Interviewer: The target is a Clp ATPase C-terminal domain-containing protein from Pentapetalae, possibly a single domain of it, and the binder is a nanobody.

The target sequence: MNRIDEYIVFQPLDLKAISKIVEFQMGRVKKMLEQKKMNLEYTKEALDLLAQLGFDPNNGARPVKRVIQEIVKKEISLKLLKGEFAEEDTILLDVDQTNNKLVIKKLEIDNAQVEEMVA

The starting nanobody: EVQLVESGGGLVEAGGSLRLSCVASGLSISDYAMAWFRQVPGQEREFVSHISLFSGNTYYADSVKGRFTISRDNAKNAMYLQMNELKPDDTAVYYCAANERGIFIRLRLRDADFWGQGTQVTVSS

Structure prediction before any mutation:
Amino acid sequence: MNRIDEYIVFQPLDLKAISKIVEFQMGRVKKMLEQKKMNLEYTKEALDLLAQLGFDPNNGARPVKRVIQEIVKKEISLKLLKGEFAEEDTILLDVDQTNNKLVIKKLEIDNAQVEEMVA
Amino acid sequence: EVQLVESGGGLVEAGGSLRLSCVASGLSISDYAMAWFRQVPGQEREFVSHISLFSGNTYYADSVKGRFTISRDNAKNAMYLQMNELKPDDTAVYYCAANERGIFIRLRLRDADFWGQGTQVTVSS
Repeated sequence: MNRIDEYIVFQPLDLKAISKIVEFQMGRVKKMLEQKKMNLEYTKEALDLLAQLGFDPNNGARPVKRVIQEIVKKEISLKLLKGEFAEEDTILLDVDQTNNKLVIKKLEIDNAQVEEMVA
Repeated sequence: EVQLVESGGGLVEAGGSLRLSCVASGLSISDYAMAWFRQVPGQEREFVSHISLFSGNTYYADSVKGRFTISRDNAKNAMYLQMNELKPDDTAVYYCAANERGIFIRLRLRDADFWGQGTQVTVSS
């Protein structure tokens, strides 16, 4: 074994490894919002999209932090300024799969009675 | 084959306690959001409690807040519902559910990818 193989261990990993880094960074965003009395939730699809957007095998996890800053934190801050969220709201990050875009909206947690078939 | 199997139901007097278990096979609950729903004959299934996958936040229907506690044990591949201060209105078939998205949005029945067979809880006065 030569030193090149050991050096390679420090390189960015595949999308699964990047996804764990995304989860960690989103936990930090969640804590930030909790200080403002808000909750954060996200779907698997949203985390997967953020991992795809932040994937760069040559630059490690740095693109992930930038993607979260630019796409998540900035957009949430803009919506807060516009009054789209209030204290005790839960912010949901989801994906519009038709356009493959991150969607930031208010989570509606209602126990609505619906006549939908479970199947 | 994925299976969710509820247990722990039974007959209990009002004011009593029960602990429901949902044991999964064919999937790892550490990859899913997990929920409890209940159904009274002649009515639609209704949300009881949910624990989201990524944030770990817990959610409860207003009718059970302060009395019920949802939890998960990834090592046992199981989810639990501790039910205290049971009332006759809590009588129902209780179902566990799982989804791949990591959260039950609007707590709709369509949000579940997998359902258990249910366990009967009967609370007598």

Where do they meet?

Designer: The nanobody's CDR2 and CDR3 loops cover the target's strand residues E41, L92 and D94, a helical patch around K44 and L47, and a loop around I109. Numbering is sequential along each chain and follows no antibody scheme. Every structure and change in binding here is computed, not measured.

Interviewer: Would you keep the S55A+N57K design or drop it?

Designer: Either way; predicted binding hardly shifts. Both CDR2 positions lose hydrogen bonds to target E41, but the new lysine bonds to target N39, which may compensate. The starting design remains the current lead.

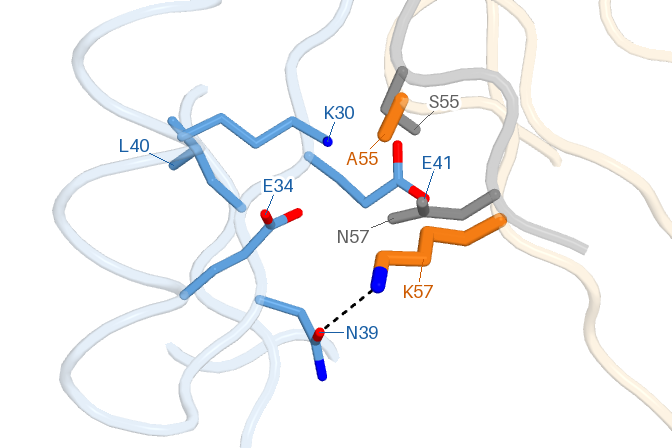
S55A+N57K near target K30, N39 and E41, with old side chains gray, new ones orange and target residues blue. Here and below, any dashes link polar atoms that lie close in one sampled model; some don't hold up in repeat predictions, and the text doesn't count them.

Interviewer: Does S52N+N57D+I105V gain affinity?

Designer: No, predicted affinity falls sharply, and there is no reliable bound structure to inspect. In the lead, binder S52 and N57 hydrogen-bond to target E41, while binder I105 rests on target L92. An aspartate could repel that glutamate, though the substitutions can't be separated.

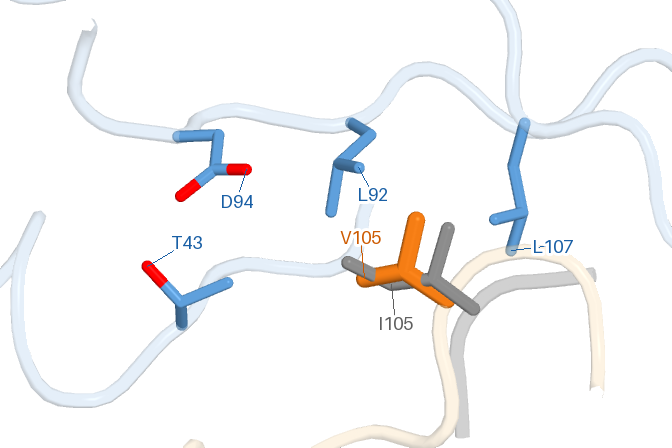
I105V with target T43, L92, D94 and L107.

Interviewer: True or false: F54V+R106P makes a weaker binder.

Designer: True, much weaker in the prediction, which cannot settle on a placement. Binder F54 normally lies against target E23, Y42, T43, K44 and L47, a patch valine is probably too small to cover. Binder R106 only grazes target D110, but proline could distort CDR3.

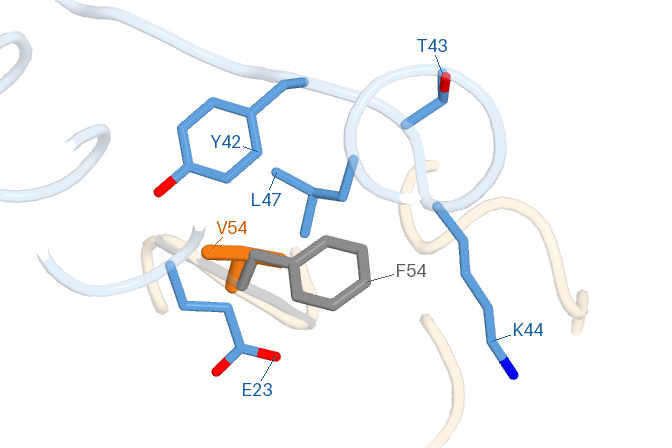
F54V with target E23, Y42, K44 and L47.

Interviewer: Keep or drop R101T?

Designer: Either; expected binding is about the same. This CDR3 position gives up salt bridges to target E45 and D94, leans on target T43 instead, and retains its backbone hydrogen bond with target K44. That suggests the salt bridges are dispensable.

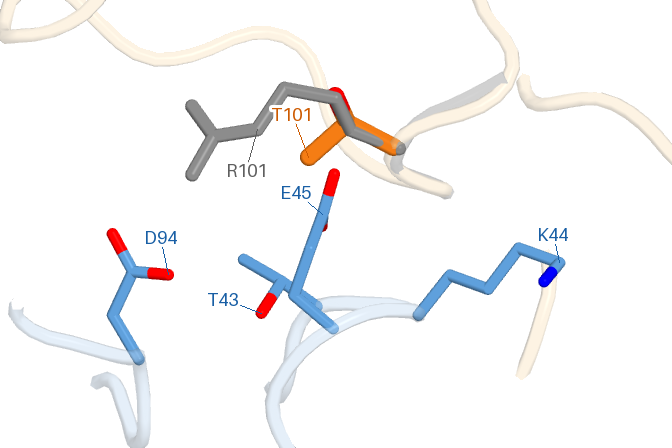
R101T with target T43, K44, E45 and D94.

Interviewer: Is F54W a gain-of-affinity substitution?

Designer: No, modelled affinity is essentially unchanged. Tryptophan still covers target Y42, T43, K44 and L47 but loses E23, while binder S55 gains a hydrogen bond to the target's L40 backbone. The patch seems to accept a larger ring without rewarding it.

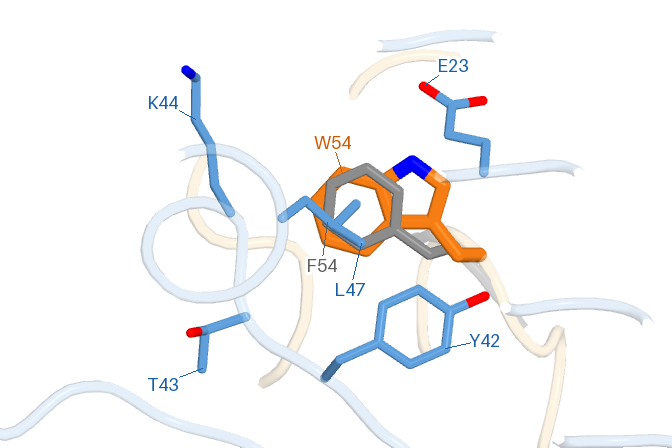
F54W with target E23, Y42, K44 and L47.

Interviewer: True or false: S52H+S55G+L109M weakens binding.

Designer: True, the predicted loss is large, and the bound arrangement is uncertain. Both serines hydrogen-bond to target E41 in the lead; histidine may crowd that spot, and glycine has no hydroxyl to offer. Binder L109 only brushes target E116, making it a less likely cause.

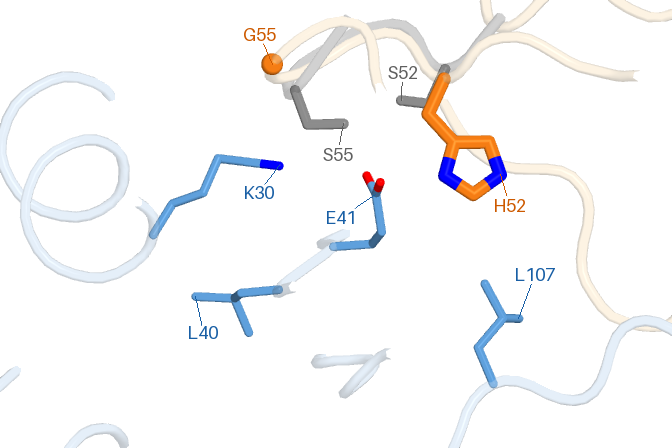
S52H+S55G with target K30, L40 and E41.

Interviewer: Would you keep S52L+R110K?

Designer: Drop it; predicted binding suffers. Leucine touches target E41 but cannot replace the serine's hydrogen bond, and a greasy group beside a carboxylate is probably costly. Binder S55 also loses its packing against target K30, though binder I103 picks up target T43. Neither side chain at binder position 110 steadily touches the target.

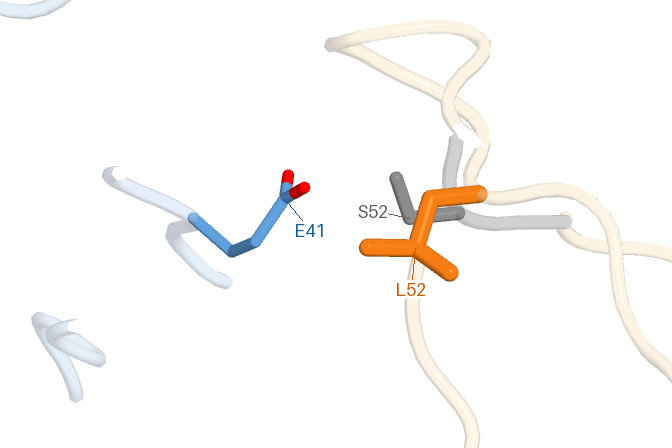
S52L with target E41.

Interviewer: Does F54V+N57D raise affinity?

Designer: No, computed affinity drops steeply, with no trustworthy complex. The design removes the ring beside target Y42 and L47 and puts a negative charge where asparagine bonded to target E41. Either could be responsible, since neither substitution appears alone.

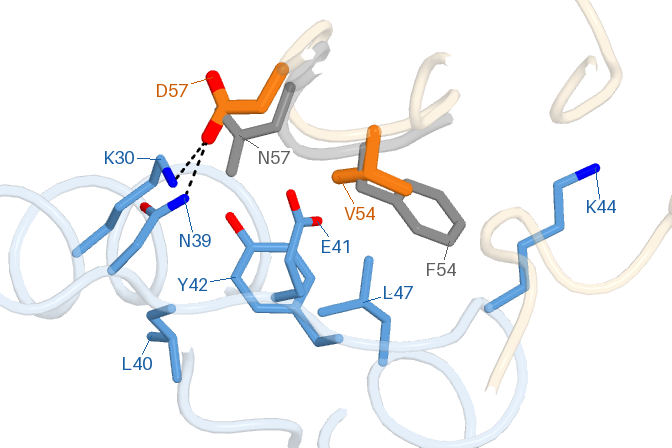
F54V+N57D with target E41, Y42, K44 and L47.

Interviewer: True or false: F54Y+R101E+L109F binds more weakly.

Designer: True, according to the prediction. The glutamate keeps the backbone bond to target K44 but sits near target E45, plausibly turning attraction into repulsion. Tyrosine loses target E23 and T43, and binder position 109 loses its faint touch on target E116. Elsewhere, binder R108 gains a salt bridge to target D94, while binder L107 leaves target I109.

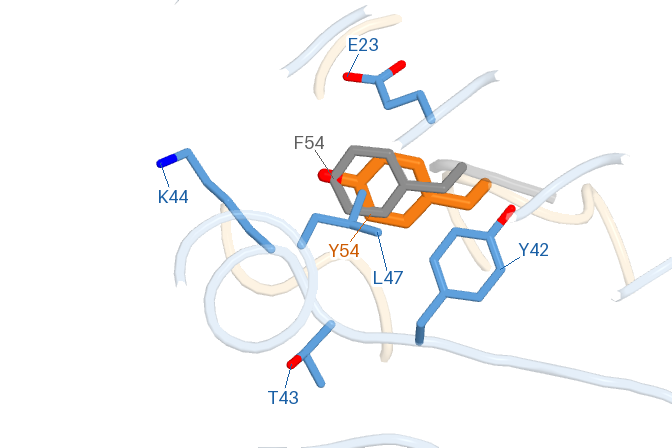
F54Y with target E23, Y42, T43, K44 and L47.

Interviewer: Is R108H one to keep or drop?

Designer: Either way; predicted binding holds about level. The arginine only skims target E116, and histidine finds no lasting partner, so this CDR3 position looks peripheral. Binder Y59 loses contact with target I109 at no evident cost.

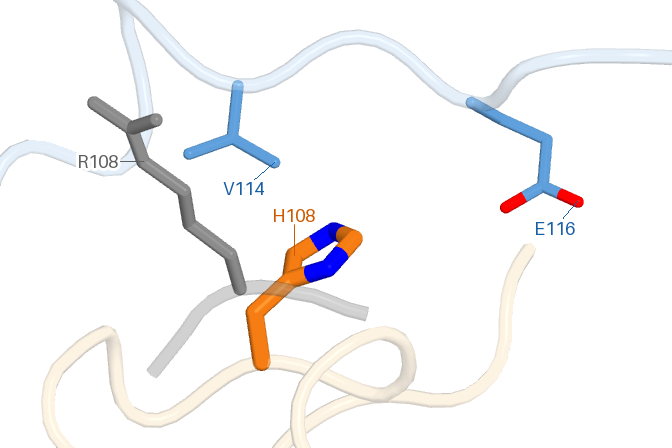
R108H with target V114 and E116.

Interviewer: Does S55T+L107P gain affinity?

Designer: Yes, predicted affinity improves, and this becomes the current lead. Threonine preserves the serine's contact with target K30 and hydrogen bond to E41, and with its extra methyl it also packs against that glutamate. Proline trades packing with target I109 and D110 for glancing contacts with D110 and V114. It might stiffen CDR3 usefully, but neither substitution can be credited alone.

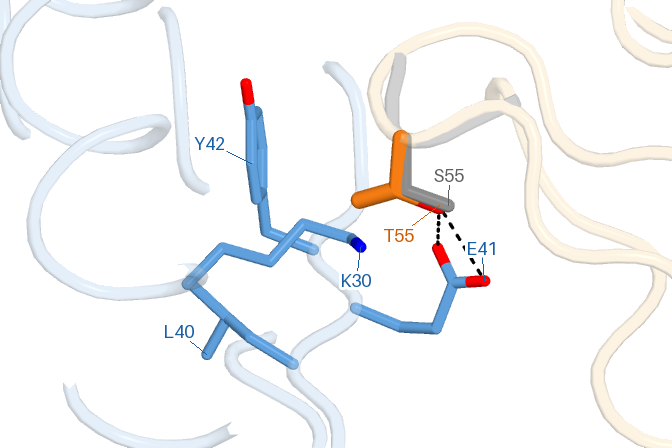
S55T with target K30, L40, E41 and Y42.

Interviewer: True or false: adding R101M+R108I+L109D weakens that lead.

Designer: True, it is expected to bind less well. Binder L109 rests against target E116 and M117 in this lead; aspartate loses both, perhaps repelled by that acidic stretch. Isoleucine loses the arginine's light contacts with target Q113 and E115. Methionine, like threonine earlier, exchanges the salt bridges for packing against target T43 and keeps the backbone bond.

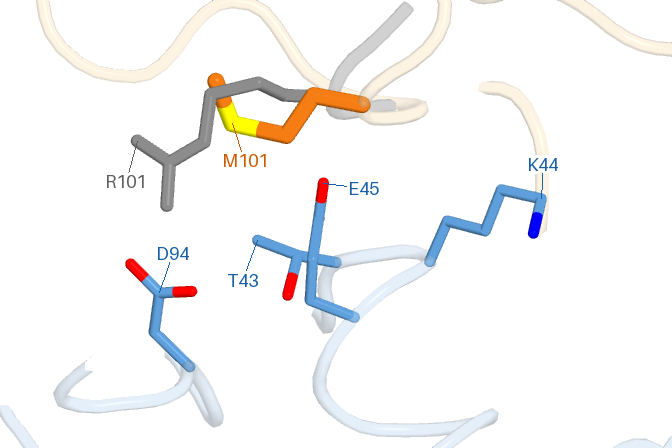
R101M with target T43, K44, E45 and D94.

Interviewer: Keep or drop S52P+N57Q?

Designer: Drop it; modelled binding declines. Both positions stop hydrogen-bonding to target E41: proline merely rests against it, and glutamine bonds to target K30 instead. Binder R101 also loses its salt bridges. New contacts, including a backbone bond from binder F47 to target N111, apparently don't make up the difference.

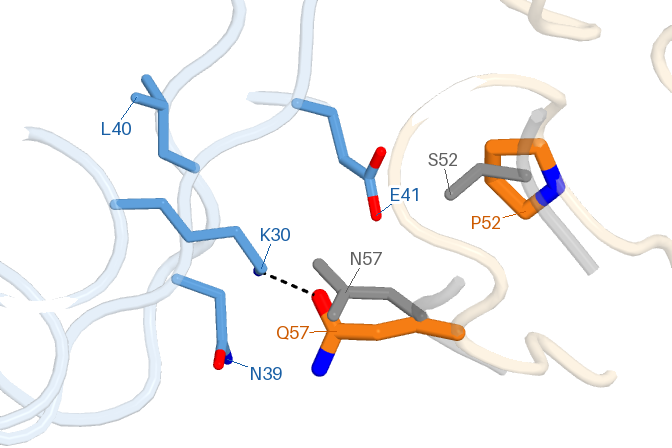
S52P+N57Q with target K30, N39, L40 and E41.

Interviewer: Does S52H+R110N improve affinity?

Designer: No, predicted affinity is far lower, with no dependable placement. Binder R110 has no steady partner in the lead, so suspicion falls on replacing the serine that bonds to target E41. Both designs with histidine there fare badly, consistent with crowding.

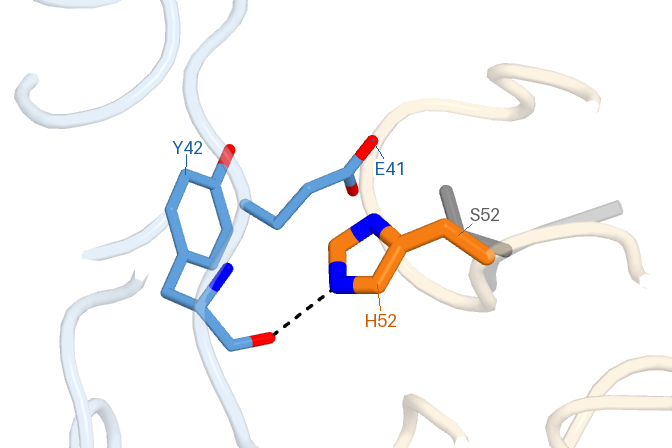
S52H with target E41 and Y42.

Interviewer: True or false: I105Y makes a weaker binder.

Designer: False, it is predicted to be stronger and becomes the current lead. Isoleucine packs against target L92; tyrosine also reaches target T43, D94 and L107, and hydrogen-bonds to that aspartate. A ring with a polar tip seems suited to this mixed surface. Binder R106 also gains a backbone-to-backbone bond with target E108, although binder N57 loses packing against target E41.

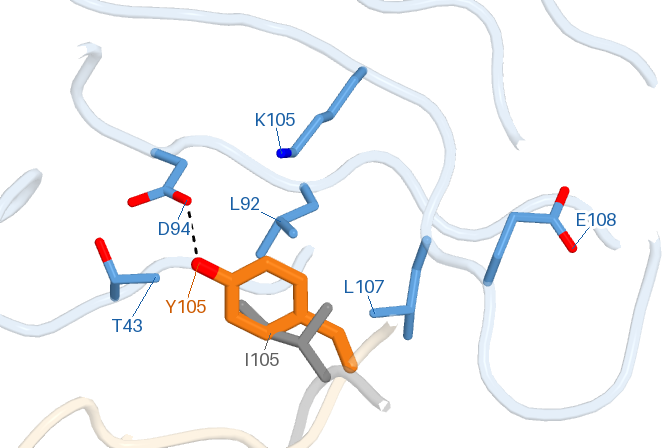
I105Y with target T43, L92, D94, L107 and E108.

Interviewer: Would you keep F54R+R101H+F104L?

Designer: Drop it; predicted binding suffers badly. Arginine forms a salt bridge with target E23 and still touches Y42 and L47, but loses K44. Histidine keeps the backbone bond and adds a hydrogen bond to target E45, while leucine loses a slight touch on target L107. Losing the ring at binder position 54 is a plausible cause, though it isn't isolated.

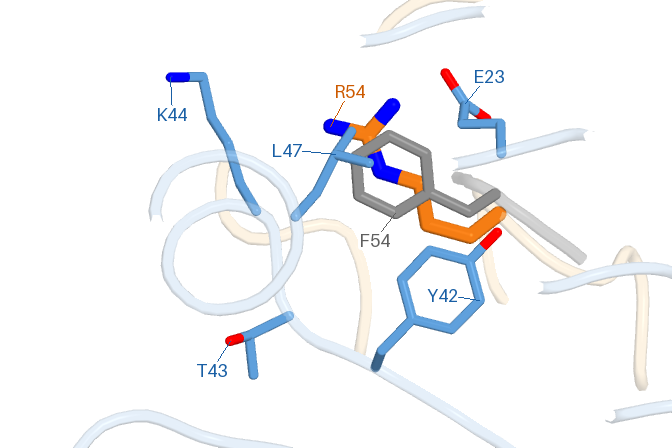
F54R with target E23, Y42, K44 and L47.

Interviewer: Is T55S+Y105T a gain in affinity?

Designer: No, computed affinity is about the same, so the lead stands. Threonine keeps target L92 and L107, loses T43 and D94, and hydrogen-bonds to the target's E108 backbone. Serine gives up packing against target E41 but still bonds to it, adding bonds to target K30 and the L40 backbone. These gains may offset the losses.

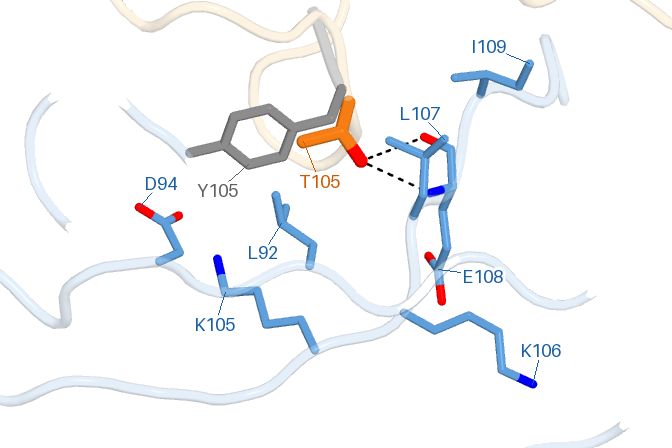
Y105T with target L92, D94, L107 and E108.

Interviewer: True or false: E100N+I103V+R106T weakens binding.

Designer: False, predicted binding strengthens, making this the current lead. Threonine retains the backbone bond and packing with target E108, exchanges target I109 for Q113, and bonds to the target's D110 backbone. Valine stays on target E41 and swaps target L107 for T43. Asparagine, like the glutamate, hardly meets target K44, but removing a negative charge may suit this acidic site. Binder E46 and R110 also gain contacts with target N111. Each substitution's share is unresolved.

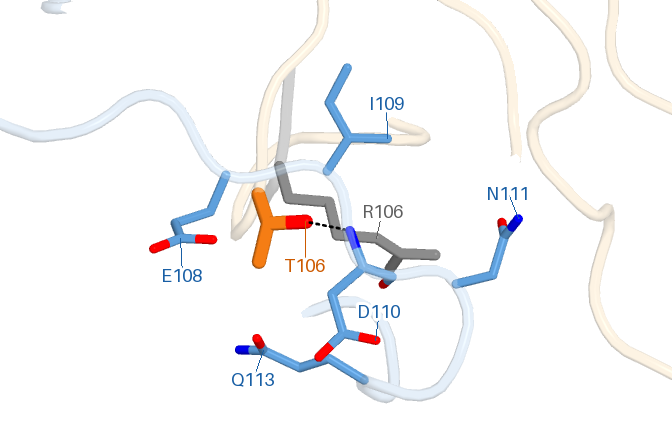
R106T with target E108, I109, D110 and Q113.

Interviewer: Which design comes out best overall?

Designer: That one, carrying S55T+E100N+I103V+I105Y+R106T+L107P. It is predicted to bind far better than the start, with a confidently modelled interface.

Its sequence: EVQLVESGGGLVEAGGSLRLSCVASGLSISDYAMAWFRQVPGQEREFVSHISLFTGNTYYADSVKGRFTISRDNAKNAMYLQMNELKPDDTAVYYCAANNRGVFYTPRLRDADFWGQGTQVTVSS

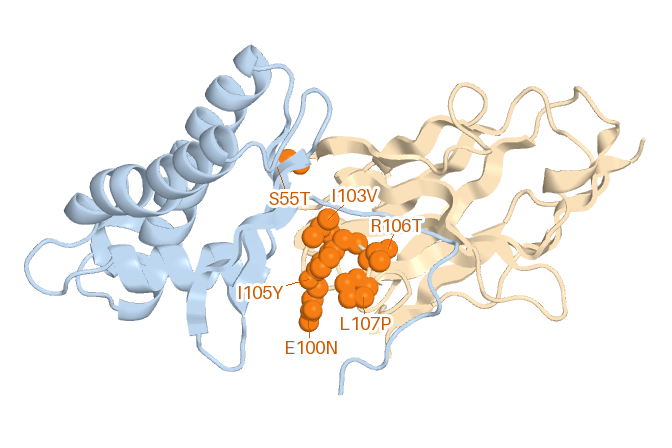
The whole final complex, with the target pale blue, the binder pale orange and side chains that differ from the start as orange spheres.

Interviewer: So what does this target want from a binder?

Designer: In CDR2, the predictions favor neutral hydrogen-bond donors around target E41, supplied by binder S52, T55, N57 and Y59. The small serine looks especially important, since every design replacing it fares worse, albeit alongside other substitutions. They also favor phenylalanine or tryptophan at binder position 54, against target Y42, K44 and L47.

In CDR3, they favor a side chain at position 105 that both packs against target L92 and hydrogen-bonds nearby, as tyrosine does. Backbone bonds from binder positions 101 and 106 to target K44 and E108 persist through substitutions, whereas the salt bridges of binder R101 seem optional.

The combined substitutions suggest what to avoid on the binder: bulky or nonpolar residues at 52, losing the ring at 54, and acidic side chains at 57, 101 or 109, where they would face the target's glutamates.